# Mutating a minibinder against a JAB domain-containing protein

The target is a JAB domain-containing protein from Streptomycetaceae.

Target sequence: MNPQAVTTVRLTPAAAHTITTELRTADHTTETGGILLGHHSADVATIHHAGTPGPAAVRTPTYFLRDRAHAQMLADQAFAADSSVWIGEWHTHPTGRVAPSARDATTYQQLLSDPELGFTSVVALILAKRDGQWTGAAWAAHDGGIAPAALELLKPHPENEATGRPR

Starting binder: MSLRRKRLEKFLDLEEFKNEFAKKFKGAEEILDDYFEKNGFGFEDFDFDEFIEEFGGNPDVLFLFFFLFFSPALFFLISSFLK

Predicted starting complex, target first:
């Protein structure tokens, strides 16, 4: 099936576990995040692995710079493990916004506009803490805009259900 | 470099490039973030005249908007002249 504009983002239990583990340990006054690694087939993006910031990451209240060598290593490891490729990114907004920033939006559009990259969609998972609870939204950037995507949390093995998703 | 690596490298490059201006335009960036959150990200239907009417009196918002939506090549050229 040829890739189409993403309308649904599926998050595996392993990827969700990595994200929730980072959320538990991070300083909530700064952004954190990582890369998203998986597959895009038809109108579905499946996130098999989520990255973490890495030891050389820069984190401020207004922006987040991932450790490049760490991200490259994670992408290579995911590809070696199950052929997963880079399909998007996740990060938090200390401001409480679960929508992409203008910087996020333009980054996604610049990736989509580069014909050498051949993107159909770029996926984002944006999380924020409001009233003591994490909430989040999935987004798909495509030629001409960014739209909300349905977020599906794939079910873990029953023994792992209590640790399944961020919220 | 393989396509999968080119994609990740371009993303990381863009993130590094944009971070250098973050603090200078914090107030303007917040105004743009509010605008897009309220009005959505349907860029093909973007009403430029309405945007200028609303924000034409705020040069920081206008500059940041055009800075973020220029191509990377044009941004590098502009950045060279600003230094």
């Amino acid at each position: 099936m040829n890739p189409q504009a993403v309308t649904t983002v599926r998050l595996t239990p392993a990827a969700a576990h990595t994200i929730t583990t980072e959320l538990r340990t991070a300083d909530h006054t700064t952004e954190t995040g990582g890369i998203l690694l998986g597959h895009h087939s038809a109108d579905v993006a499946t996130i098999h692995h989520a990255g973490t910031p890495g030891p050389a990451a820069v984190r401020t209240p207004t922006y987040f710079l991932r450790d490049r060598a760490h991200a490259q290593m994670l992408a290579d490891q995911a590809f070696a493990a199950d052929s997963s490729v880079w399909i998007g990114e996740w990060h938090t907004h200390p401001t409480g916004r679960v929508a992409p920033s203008a910087r996020d939006a333009t980054t996604y559009q610049q990736l989509l506009s580069d014909p050498e990259l051949g993107f159909t969609s770029v996926v984002a998972l944006i999380l924020a803490k409001r009233d003591g609870q994490w909430t989040g939204a999935a987004w798909a950037a495509h030629d001409g805009g960014i739209a909300p995507a349905a977020l599906e949390l794939l079910k873990p093995h029953p023994e792992n259900e209590a640790t399944g998703r961020p919220r | 470099m393989s396509l999968r690596r080119k994609r990740l490298e371009k993303f990381l490059d863009l993130e590094e490039f944009k971070n250098e201006f973050a603090k200078k335009f914090k107030g303007a960036e917040e105004i743009l973030d509010d605008y897009f959150e309220k009005n959505g990200f349907g860029f093909e239907d973007f009403d430029f005249d309405e945007f200028i009417e609303e924000f034409g009196g705020n040069p920081d918002v206008l500059f940041l908007f055009f800075f973020l939506f220029f191509s990377p090549a044009l941004f590098f050229l502009i950045s060279s002249f600003l230094k």

All structures and binding effects described here were computed, and none was measured in a laboratory.

## 1. R7Q+F75K

In the binder's first helix, R7 lay against target W86, L117 and F119 and hydrogen-bonded to the backbone of L117 and G118. Binder F75, in helix 4, had no stable contact. R7Q+F75K left a binder predicted to be about equally good, and was not kept. Q7 retained the L117 bond and packing on L117 and F119, suggesting that arginine's charge was dispensable. K75 found no partner.

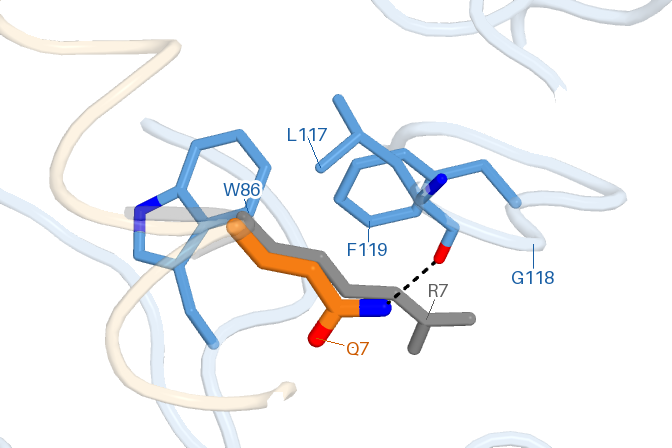
R7Q beside target W86, L117, G118 and F119, with the old side chain gray, the new one orange and target residues blue. Throughout, dashed lines are the polar contacts of just the one model drawn; the text follows the consensus of the predictions, so the two can differ.

## 2. E9Q+G42L

Binder E9, in helix 1, formed a salt bridge with target R68 and a hydrogen bond with Q72, while loop residue G42 grazed target G144. The variant behaved in the model much like the running best, which stayed. Q9 lost both interactions and L42 added little. The salt bridge was probably expendable, since binder D13 and E16 also paired with R68.

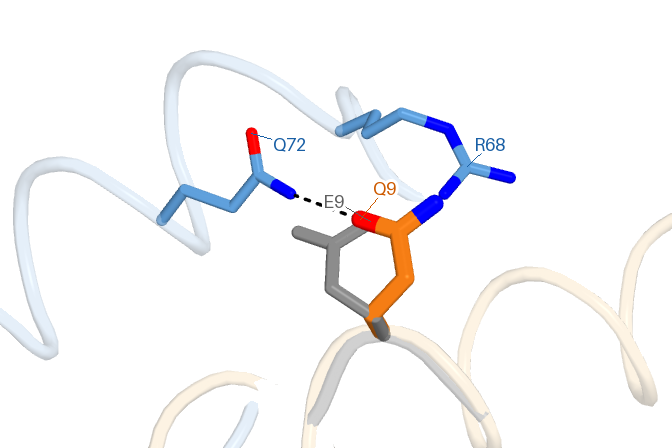
E9Q with target R68 and Q72.

## 3. K18R+K26H

In helix 1, binder K18 rested on target R103 and hydrogen-bonded to T106, T107 and Q110, and binder K26 touched target T62. Predicted binding held steady, and neither mutation was adopted. R18 packed against R103 and T106 without the hydrogen bonds, so these apparently contributed little. H26 only brushed T62.

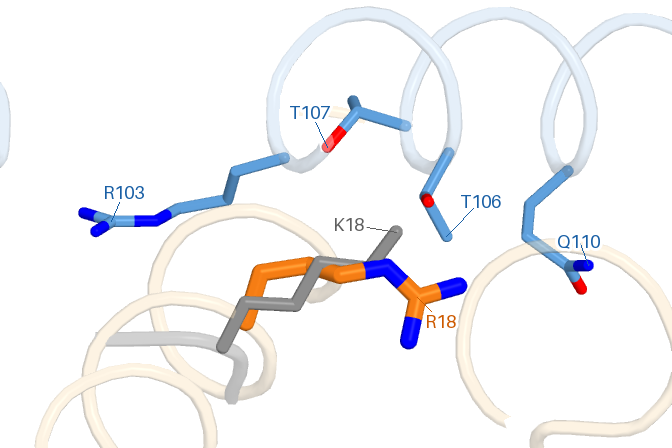
K18R with target R103, T106, T107 and Q110.

## 4. F11Y+D13G

Binder F11 sat among target R66, W86, E89, T107 and L111, while binder D13 paired with target R68. The mutant preserved predicted binding and was set aside. Y11 kept the ring's contacts and added a hydrogen bond to R66, whereas G13 gave up the salt bridge. Either both effects were small or they cancelled.

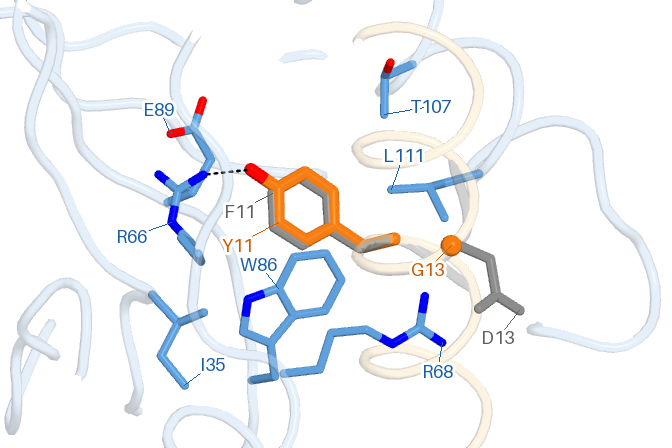
F11Y+D13G with target residues including R66, R68, W86 and L111.

## 5. E15D+N19Q

Binder E15 formed a salt bridge with target R66 but lay near the like-charged D104. One turn along, binder N19 touched target Y63 and hydrogen-bonded to R103. Modelled binding showed no clear change, so the running best stood. The shorter D15 kept the bridge and avoided D104, while Q19 lost the R103 bond, perhaps offsetting that relief.

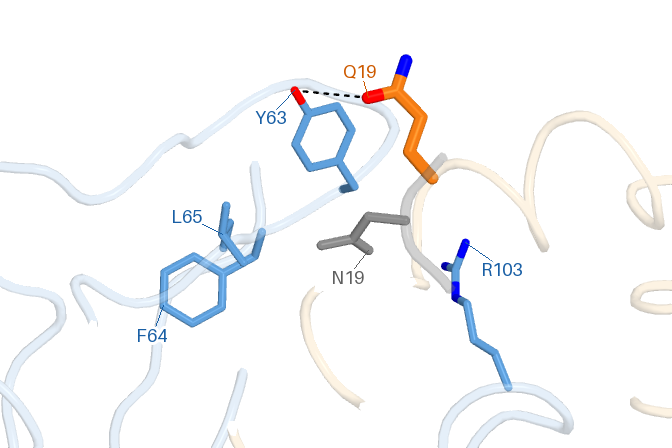
N19Q with target Y63, F64, L65 and R103.

## 6. E16Y+F69Q

Binder E16 touched target L65 and paired with R68, and binder F69, in helix 3, leaned on target T106. These mutations left an equally good binder by prediction and were not retained. Y16 kept only the L65 contact, and Q69 had no lasting partner. Another bridge to R68 thus seemed dispensable.

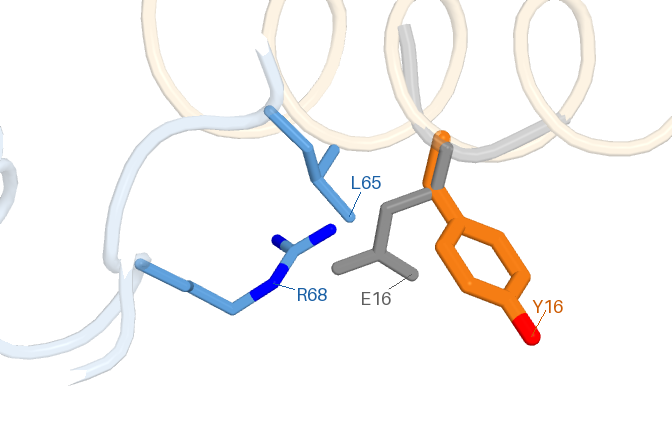
E16Y with target L65 and R68.

## 7. E9W+F11I

Binder E9 engaged target R68 and Q72, and the ring of binder F11 spanned the pocket around target W86. This variant was predicted to be severely compromised and was discarded. W9 made no consistent contact. I11 still touched W86, T107 and L111 but no longer reached R66 or E89, and binder L3, R4 and R7 also lost contacts. Because E9Q had been tolerated, an underfilled pocket was the likelier cause, although tryptophan may have contributed.

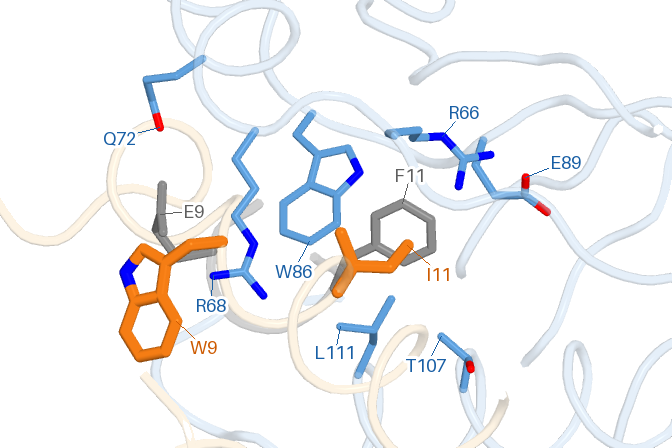
F11I+E9W with target residues including R66, R68, W86 and E89.

## 8. D13G+D33E

Binder D13 paired with target R68. Late in helix 1, binder D33 nestled against target R97 and S101 and hydrogen-bonded to the backbone of A102. Predicted binding dropped, and the pair was rejected. G13 lost its bridge, E33 touched only S101, and neighbouring binder L32 lost target A102. D13G had been tolerated in variant 4, so suspicion fell on D33E: the extra methylene probably carried the carboxylate out of position for the backbone bond.

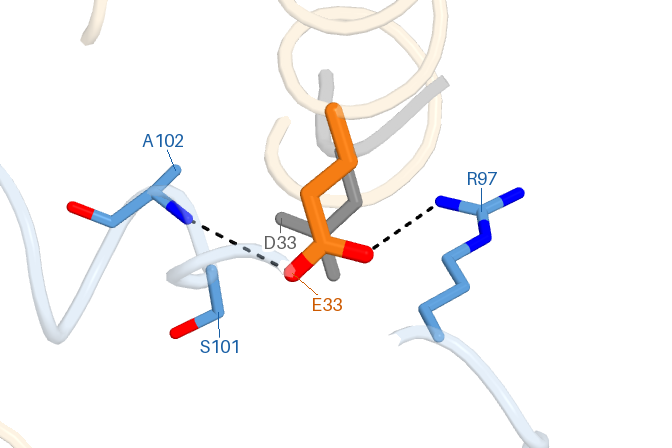
D33E with target R97, S101 and A102.

## 9. K18F+A22F

Binder K18 lay on target R103 and hydrogen-bonded to T106, T107 and Q110, while binder A22, one turn later, touched only R103. The mutant showed enhanced predicted binding and became the running best. F18 packed against T106, T107 and Q110, and F22 covered A102, R103 and T106. Though polar, this target helix offers methyl groups and aliphatic side-chain stems that rings can bury. Removing a lysine beside R103 may also have helped. The two contributions could not be separated.

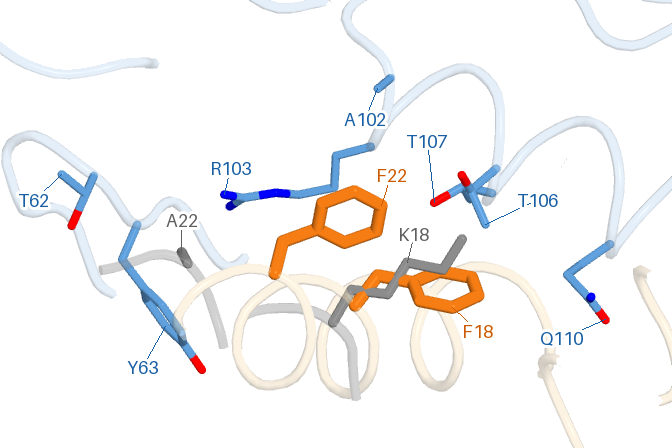
K18F+A22F with target residues including A102, R103, T106, T107 and Q110.

## 10. D34E+E44D

Binder D34, in helix 1, formed a salt bridge with target R97, and loop residue E44 now only skimmed target G144. Computed binding was essentially unchanged, and the running best remained. Both new residues made marginal contact. Binder D33 also lost a bridge to R97, but binder E30 gained one, suggesting that nearby acids could substitute for each other.

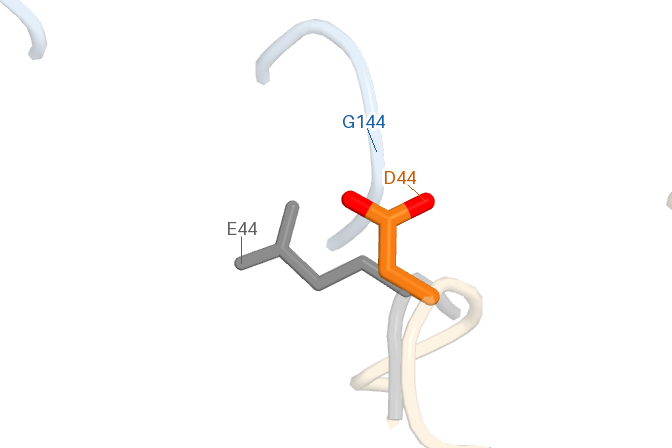
E44D with target G144.

## 11. E20F+F43N

Binder E20, in helix 1, hydrogen-bonded to target Y63. Loop residue F43 lay on target G144 and G145, with a backbone hydrogen bond to G144. The mutations left a binder predicted to be weaker and were dropped. Neither F20 nor N43 held a contact, and binder K23 and F36 lost target Y63 and A102, respectively. Loosening at either site could explain the decline.

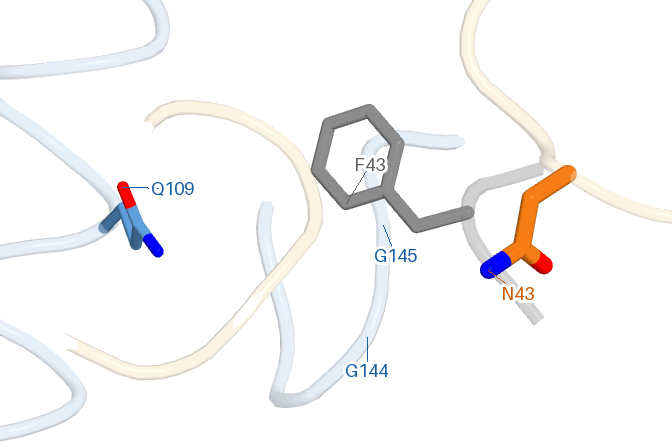
F43N with target Q109, G144 and G145.

## 12. E9S+K26L

Binder E9 still bonded to target R68 and Q72, whereas binder K26 now scarcely reached target T62. The variant behaved as an improved binder in the model, and both mutations were carried forward. S9 only grazed R68, L26 packed against T62, and binder E15 and E29 gained hydrogen bonds to the backbone of target R66 and R103, respectively. Leucine plausibly suited threonine's methyl group better than lysine had, although neither mutation was tested alone.

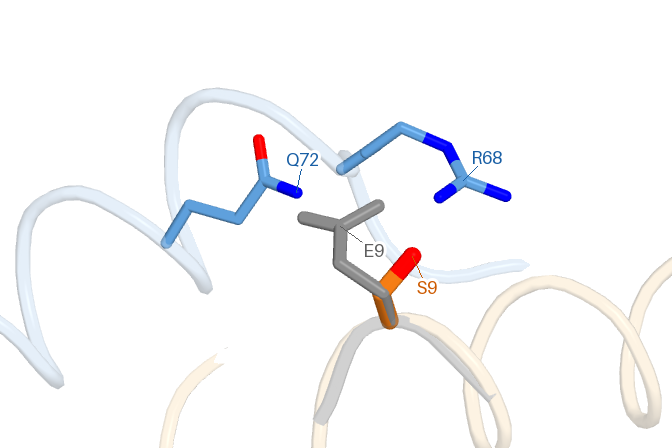
E9S with target R68 and Q72.

## 13. R7Q+F75K

The first pair of mutations returned on the updated binder. Its R7 touched target L117 and F119 and bonded to the backbone of L117 and G118, while its F75 now brushed target Q110. Predicted binding rose, giving a new running best. Q7 lost only the G118 bond. K75 hydrogen-bonded to target S113, and binder F69 and L74 gained contacts with target Q109 and Q110, respectively. The intervening mutations may have brought helix 4 within reach, which would explain the difference from variant 1.

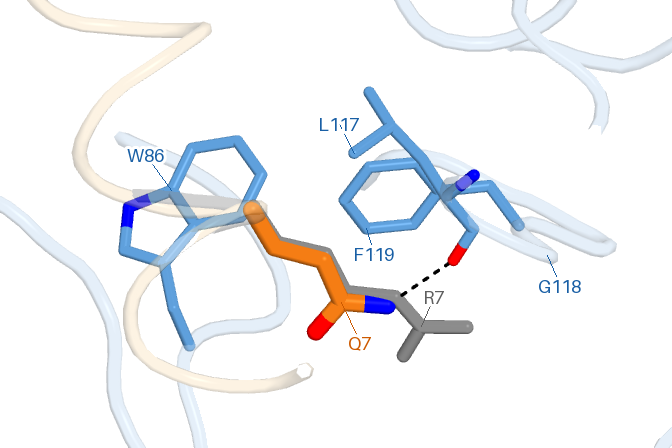
R7Q with target W86, L117, G118 and F119.

## 14. L12E+D13T

Binder L12 packed against target R68 and A71, beside binder D13's bridge to R68. The mutant showed diminished predicted binding and was not kept. E12 took over the bridge but lost A71, and T13 hydrogen-bonded to R68. Binder E15 also lost its bond to the backbone of target R66 and approached the like-charged E89. Since position 13 had tolerated glycine in variant 4, replacing leucine's nonpolar packing with a charge was the likelier problem.

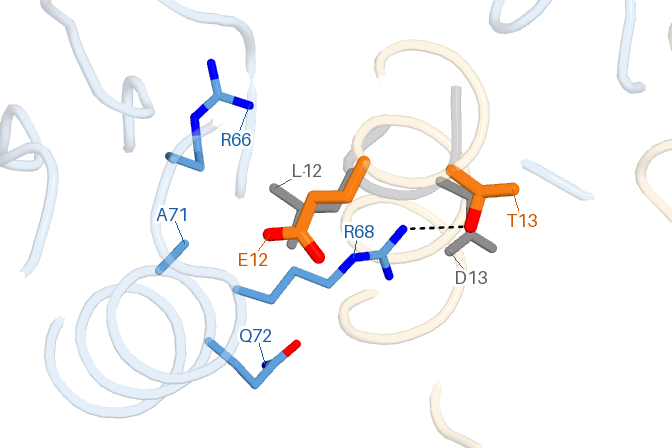
L12E+D13T with target R66, R68, A71 and Q72.

## 15. Q7R+F22A

Binder Q7 contacted target L117 and F119, and binder F22 covered target A102 and R103. Modelled binding decreased with these two reversions, so neither was kept. R7 regained the bond to target G118, while A22 touched only R103. Lost ring packing was a plausible cause, but arginine's return could have mattered too.

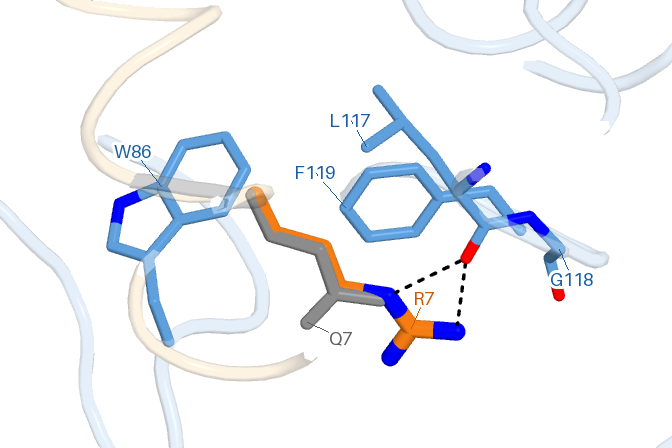
Q7R with target W86, L117, G118 and F119.

## What this target wants

The best design was variant 13, carrying R7Q+E9S+K18F+A22F+K26L+F75K. It was predicted to bind far better than the start, with a confidently modelled interface.

Final binder: MSLRRKQLSKFLDLEEFFNEFFKKFLGAEEILDDYFEKNGFGFEDFDFDEFIEEFGGNPDVLFLFFFLFFSPALKFLISSFLK

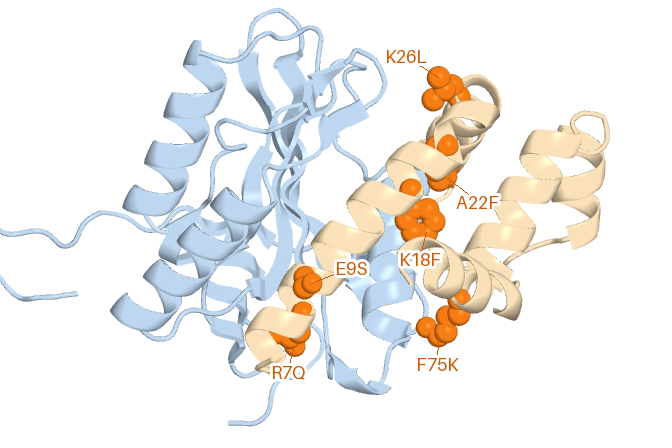
The final complex, with the target pale blue, the binder pale orange and side chains that differ from the start as orange spheres.

The predictions favor a long first helix with nonpolar anchors: an aromatic ring at binder position 11 by target W86, leucine at 12 against target A71, phenylalanines at 18 and 22 along target A102 to Q110, and leucine at 26 on target T62. They also favor aspartate at binder position 33 for the backbone of target A102, and neighbouring acids facing R97. Glutamine at 7 and lysine at 75 helped as a pair, but only on the later design.

Individual salt bridges to target R68 appeared negotiable, and serine sufficed at binder position 9. The predictions argue against losing the ring at 11 or 22, charging 12, lengthening 33, or combining E20F with F43N. Every variant changed two residues, so these position-by-position preferences remain inferences.